Mutations in a nanobody designed against a gene transfer agent family protein

The target was a gene transfer agent family protein from Alphaproteobacteria: MSEGFKNSLHLRLGGDDYRLRPTFQAIMDMEERLGGLLGLAVRAAEGDFGLKEMTVIIWACMEERLAFDKVGTLILAQGLTEVSPVVRALLTLCLTGAQESPER

The starting binder was a nanobody of 122 residues: DVQLVESGGGLVQPGGSLRLSCAASGFTVEGWILGWFRQAPGKEREFIGAIVLASGELFYAVSVKGRFTISRDNSKNTLYLQMNSLRPEDTAVYYCAAIEVSLPGATIRVYWGQGTLVTVSS

Predicted starting complex, target first:
Amino acid sequence: MSEGFKNSLHLRLGGDDYRLRPTFQAIMDMEERLGGLLGLAVRAAEGDFGLKEMTVIIWACMEERLAFDKVGTLILAQGLTEVSPVVRALLTLCLTGAQESPER
Amino acid sequence: DVQLVESGGGLVQPGGSLRLSCAASGFTVEGWILGWFRQAPGKEREFIGAIVLASGELFYAVSVKGRFTISRDNSKNTLYLQMNSLRPEDTAVYYCAAIEVSLPGATIRVYWGQGTLVTVSS
Repeated sequence: MSEGFKNSLHLRLGGDDYRLRPTFQAIMDMEERLGGLLGLAVRAAEGDFGLKEMTVIIWACMEERLAFDKVGTLILAQGLTEVSPVVRALLTLCLTGAQESPER
Repeated sequence: DVQLVESGGGLVQPGGSLRLSCAASGFTVEGWILGWFRQAPGKEREFIGAIVLASGELFYAVSVKGRFTISRDNSKNTLYLQMNSLRPEDTAVYYCAAIEVSLPGATIRVYWGQGTLVTVSS
């Protein structure tokens, strides 16, 4: 399965496929709700995150955002262990190649 | 191998200053972030600030912005944390961290130093 795009991910929730892409706005929304991106990434790498973090991160990165509570419900129904790898992958993309970052 | 050794912790009065050092080696530039975290007794580890090595971009937690400054001495492979206007709530063990981010496999790995204790007390 080779996609030409490395900046987006797909997650199946409730039988539907959702495209996830970390944008500058997604990062801002994550940080507003969960604190700094780097601290969050460390927590994720150490397994210290749950439904709240997964819901915020998935919701913020959806190209077509569902209602926040609906996303949480879908994640819970899908199972946290099934969603967790996608959340970690999204954080990796945020840290290494989120577009819209200012120039250095 | 990644090696991180913090130093410079100690006892300081409120309003004082202290500079922490982290001798840091065993990593490259692309995909690496160096940072400082702290943990007060009975609390969760708290992000303080970091530098993205490839771009030089700096990030700070809101709680320390304007008081703490991260800098790096490339010639000595040393990361610094300058802490000014210290308060009793800054009392914690301070950790240097190296964060490796890899797009192949979408992995994040964190390497920790041993920590250095900072006590802010009158």

The site comprised two helical stretches of the target, Leu38 to Glu46 and Pro85 to Thr96. It was largely nonpolar, with charges at Glu46 and Arg88. Numbering here is sequential along each chain and follows no antibody scheme. All structures and outcomes below were computed, and none was measured experimentally.

The starting design had no reliably modelled placement on the target. The first step was V101L in CDR3, where the contacts of the original valine were therefore unknown. Predicted affinity decreased relative to the start. The leucine variant could not be placed either, so no contact explained the loss, and valine stayed.

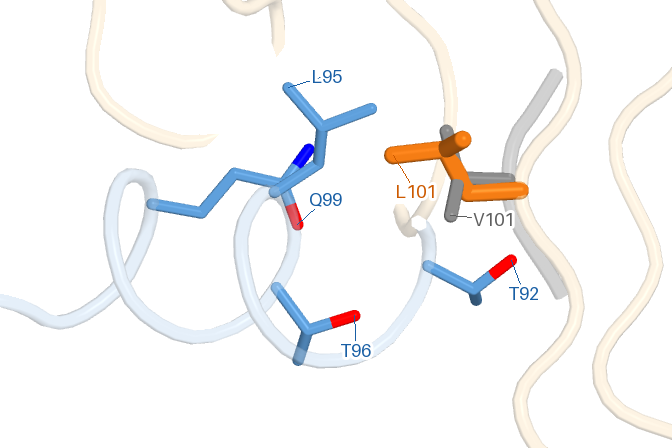
V101L with target Thr92, Leu95 and Thr96, showing the old side chain in gray, the new one in orange and target residues in blue. The close-ups each come from a single predicted structure, whose polar contacts are dashed; only those that persist from model to model count as bonds in the text.

S55D put a negative charge in place of a CDR2 serine, whose partners were likewise unknown. The computed verdict was an impaired binder. Its position on the target remained uncertain, leaving the cause open, and Ser55 was kept.

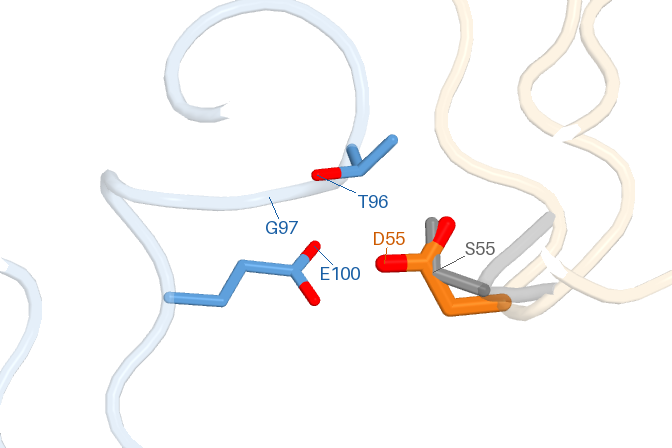
S55D with target Thr96, Gly97 and Glu100, the old binder laid onto the new pose.

V110M exchanged another CDR3 valine, also without assignable contacts, for a longer and more flexible methionine. As a result, some predicted affinity was lost. There was again no trustworthy complex to interpret, and the start remained the best design so far.

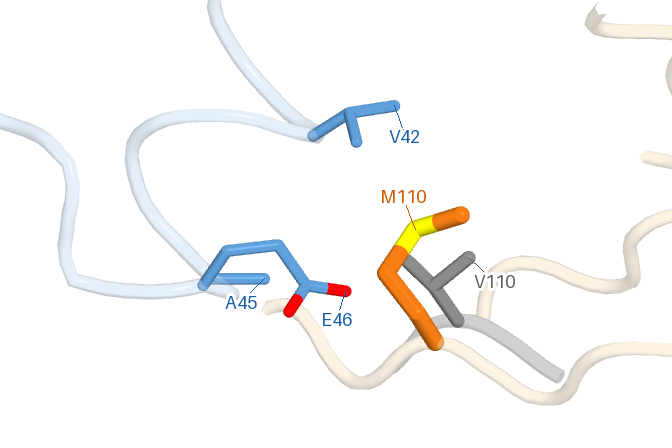
V110M with target Val42, Ala45 and Glu46.

E57R reversed the charge of a CDR2 glutamate whose surroundings on the target were undefined. This was a predicted gain for binding. The nanobody now took up a definite position, with Arg57 grazing target Glu103 and Arg104. A positive charge may have suited the glutamates of the target's tail, although such faint contact was thin evidence. E57R was carried forward.

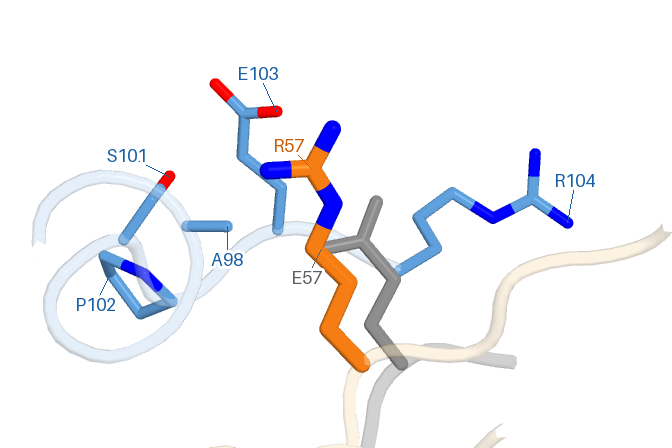
E57R with target Pro102, Glu103 and Arg104.

I33A shortened a CDR1 isoleucine that rested against target Leu38. The modelled interface became weaker than in the best design so far. Alanine still reached Leu38, so the cost may have come from burying less nonpolar surface. Ile33 stayed.

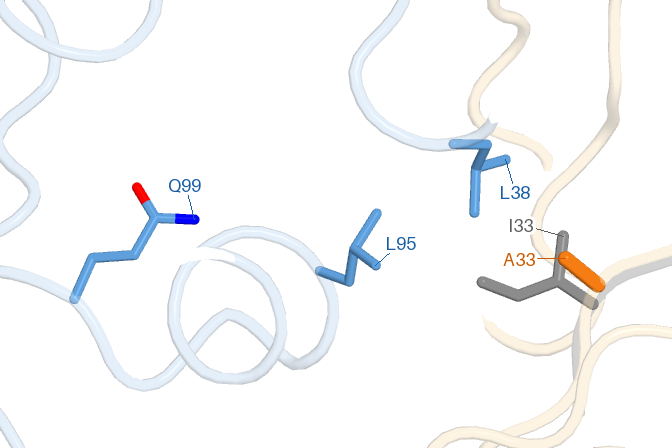
I33A with target Leu38, Leu95 and Gln99.

V101I added a methyl group to binder Val101, which lay against target Thr92 and Leu95. Predicted affinity was essentially unchanged. Isoleucine kept the contact with Leu95 but not with Thr92, and the extra carbon apparently bought nothing. The mutation was not adopted.

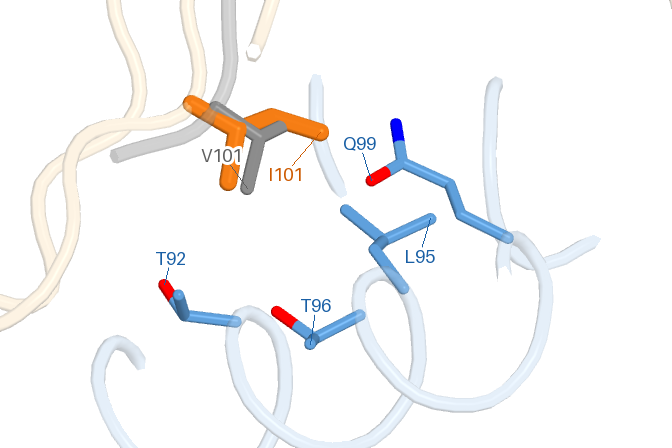
V101I with target Thr92, Leu95 and Thr96.

V101N replaced that same valine, beside target Thr92 and Leu95, with a polar amide. Computed affinity fell far below that of the best design so far, and the nanobody no longer had a dependable placement. Burying an amide without hydrogen-bond partners is expensive, which suggested that this position needed a compact nonpolar side chain. Valine was retained.

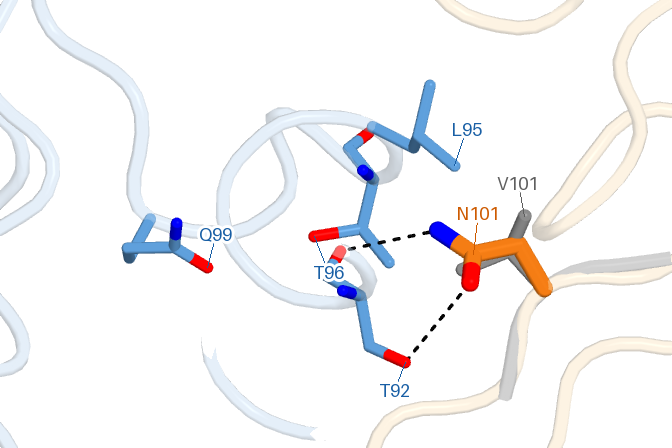
V101N with target Thr92, Leu95 and Thr96.

I108F introduced an aromatic ring in CDR3, where isoleucine touched target Ala45 and Leu95. The prediction was a severely impaired binder. The variant could not be positioned with any certainty, perhaps because a broad, rigid ring was a poor match for the space that isoleucine filled. Ile108 stayed.

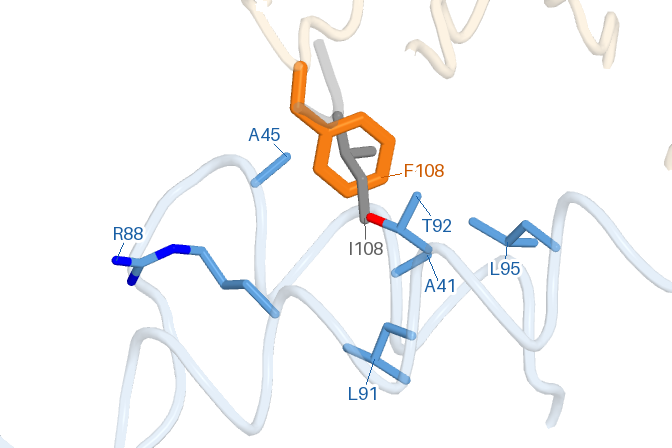
I108F laid onto the earlier design's pose, with target Ala41, Ala45, Arg88, Leu91 and Leu95.

I99L moved the branch point of a CDR3 side chain that sat against target Val42. With this mutation the design gained predicted affinity. Leu99 only brushed target Leu38, Ala41, Val42 and Leu95, but the nanobody shifted on the site. Binder Ala106 and Ile108 came against target Arg88, and binder Val110 against target Ala45. In exchange, binder Val101 left target Leu95 and binder Leu103 left target Thr96. The benefit probably came from this reseating more than from leucine's own contacts. I99L was kept alongside E57R.

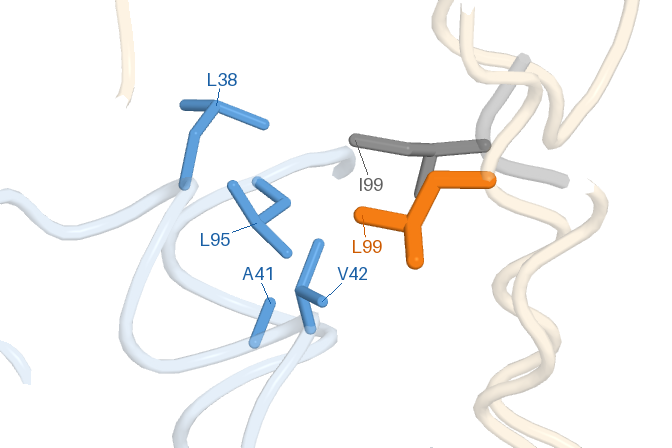
I99L with target Leu38, Ala41, Val42 and Leu95.

R57Y replaced the CDR2 arginine, which by then lightly touched target Cys94, Ala98 and Gln99. In the model, the mutation weakened the interface. Tyrosine lay against target Pro102 and binder Val101 regained target Leu95, but binder Ala106 and Ile108 both drew away from target Arg88. Those losses, or the missing positive charge, may have outweighed the new packing. Arg57 remained.

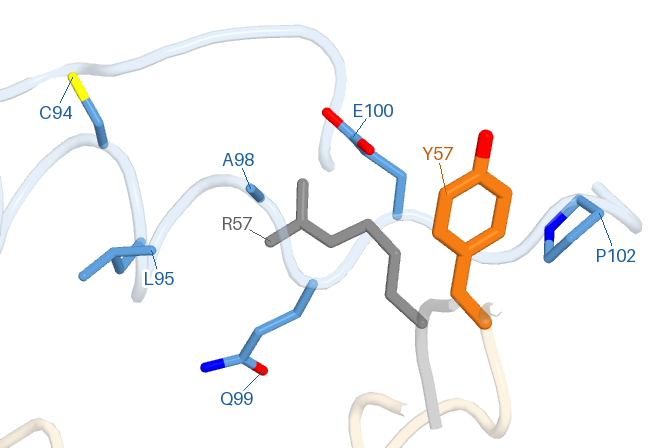
R57Y with target Cys94, Ala98, Gln99 and Pro102.

V101I was then tried in the shifted complex, where the valine packed only against target Thr92. Predicted affinity was reduced. Isoleucine reached both Thr92 and Leu95, but binder Leu103 lost target Thr92 and Leu93, and binder Ile108 lost target Arg88. The larger side chain seemed to gain its contact at the expense of the rest of the loop, so a mutation tolerated in one setting was costly in another. Val101 stayed.

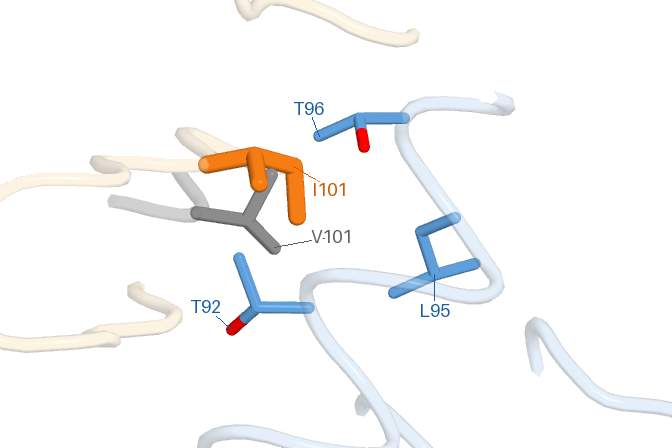
V101I with target Thr92, Leu95 and Thr96.

G105L added a side chain at a CDR3 glycine that made no lasting contact with the target. Predicted affinity rose far above that of the best design so far. Leucine made no lasting contact either, while binder Ile33 lost its packing against target Leu38, and binder Ala106 lost its packing against target Arg88 and Ala89. The contacts did not explain the gain. One possibility was that replacing a flexible glycine restricted the loop to a more suitable shape. G105L was carried forward.

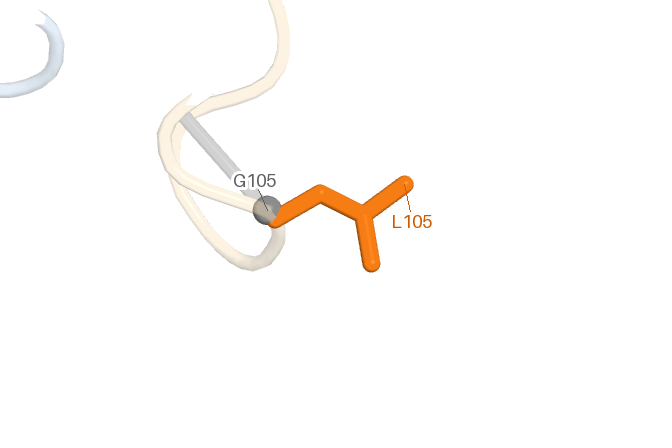
G105L, with no target residue close enough to be drawn.

V52S put a small polar residue in place of a CDR2 valine that just reached target Leu95 and Thr96. The variant was computed to be a much poorer binder. Serine had no consistent target contact. Binder Leu103 lost target Ala89, and binder Ala106 lost both its packing against target Pro85 and its backbone hydrogen bond to target Arg88. New contacts from binder Ile33, Val101 and Ala106 to target Leu38, Leu95 and Ala89, respectively, did not compensate. Valine, which was kept, may have helped support the neighbouring loops.

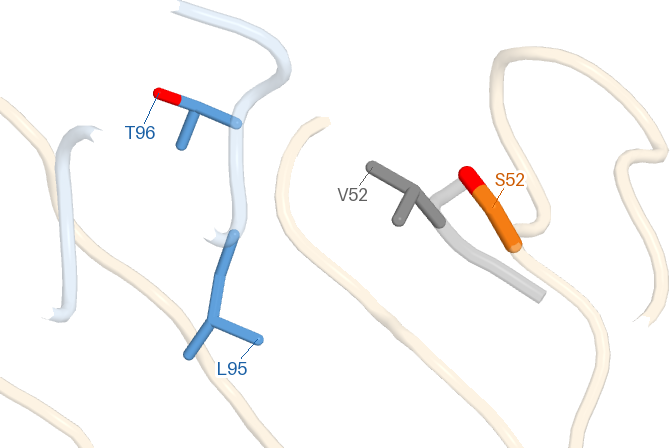
V52S with target Leu95 and Thr96.

F59V removed a CDR2 aromatic ring that lay against target Leu38. A large loss of predicted affinity followed. Valine scarcely reached Leu38, and binder Ala50 lost contact with it as well, although binder Ile33 gained it. In CDR3, Leu103 left target Ala89 and Ala106 moved from target Pro85 to Ala89. The ring probably covered Leu38 in a way that a short side chain could not. Phe59 stayed.

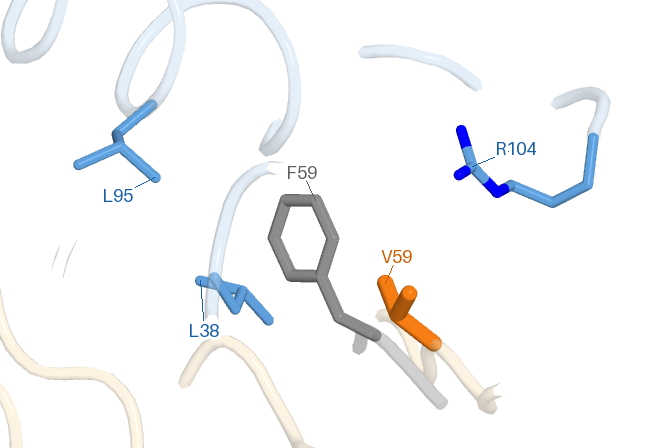
F59V with target Leu38, Leu95 and Arg104.

I108L changed the branching of binder Ile108, now nestled among target Ala41, Ala45, Arg88 and Leu91. It was a large predicted loss for binding. Leucine kept the two alanines and Leu91, and had a backbone hydrogen bond to Arg88 in place of packing there. Among other rearrangements, binder Ala50, Leu99 and Leu103 lost target Leu38, Val42 and Ala89, respectively. Because leucine and isoleucine are isomers, shape was the likely cause. The mutation was dropped.

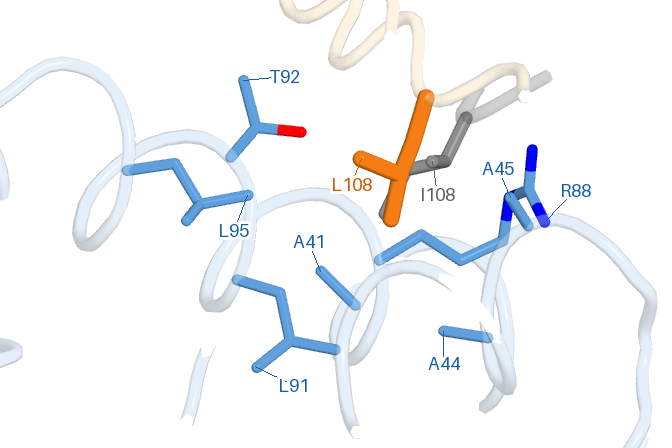
I108L with target Ala41, Ala45, Arg88 and Leu91.

I108V trimmed one carbon from the same isoleucine in its niche among target Ala41, Ala45, Arg88 and Leu91. The modelled interface was greatly weakened. Valine held only Ala45, and binder Ala106 lost target Pro85 and its backbone hydrogen bond to target Arg88. Together with the phenylalanine and leucine variants, this suggested that the niche required both the length and the branching of isoleucine, which was kept.

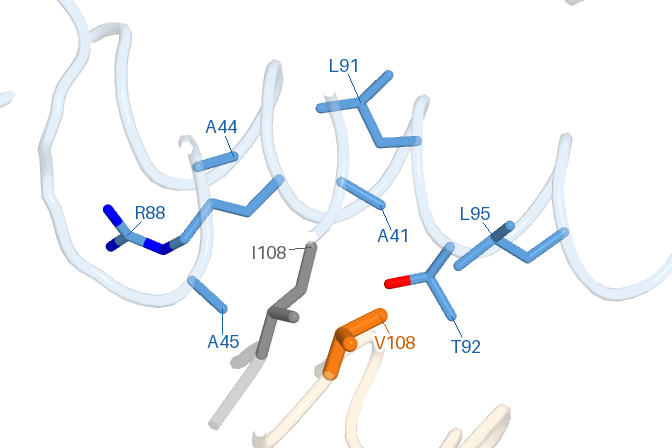
I108V with target Ala41, Ala45, Arg88 and Leu91.

The best design overall carried E57R, I99L and G105L. Its interface was modelled with confidence, and it was predicted to bind far better than the start.

Its sequence was: DVQLVESGGGLVQPGGSLRLSCAASGFTVEGWILGWFRQAPGKEREFIGAIVLASGRLFYAVSVKGRFTISRDNSKNTLYLQMNSLRPEDTAVYYCAALEVSLPLATIRVYWGQGTLVTVSS

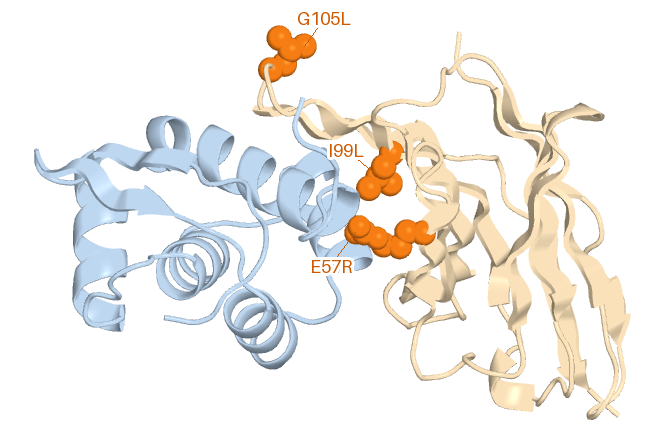
The whole final complex, with the target in pale blue, the binder in pale orange and the side chains that differ from the start as orange spheres.

The predictions favored a closely fitted nonpolar surface across both helical stretches. Binder Phe47, Ala50 and Phe59 gathered around target Leu38, while framework Phe37 and Trp112 joined CDR3 Leu99 on target Val42. Binder Ile108 bridged the two stretches, and binder Val110 lay against target Ala45 and Glu46. On the second stretch, binder Ile33 met target Leu95, binder Val101 met target Thr92, and binder Leu103 met target Ala89 and Leu93. Polar contacts completed the fit: target Glu46 formed a salt bridge with binder Arg45 and a hydrogen bond with binder Trp112, and binder Ala106 made its backbone hydrogen bond to target Arg88. The framework residues, Ala50, Leu103 and Ala106 were never mutated, so their roles rested on the modelled structure alone.

Among the binder positions varied, the predictions favored isoleucine at 33 and 108, valine at 52 and 101, an aromatic ring at 59, leucine at 99, arginine at 57, and leucine over glycine at 105 even without a direct contact. They argued against polar replacements at 52 and 101, smaller side chains at 33 and 59, extra bulk at 101 and each change of shape tried at 108. Aspartate at 55 and methionine at 110 were also disfavored, though tested only in the start. For this target, the models repeatedly preferred preserving the fit of CDR3 along target Pro85 to Leu93 over adding a contact elsewhere.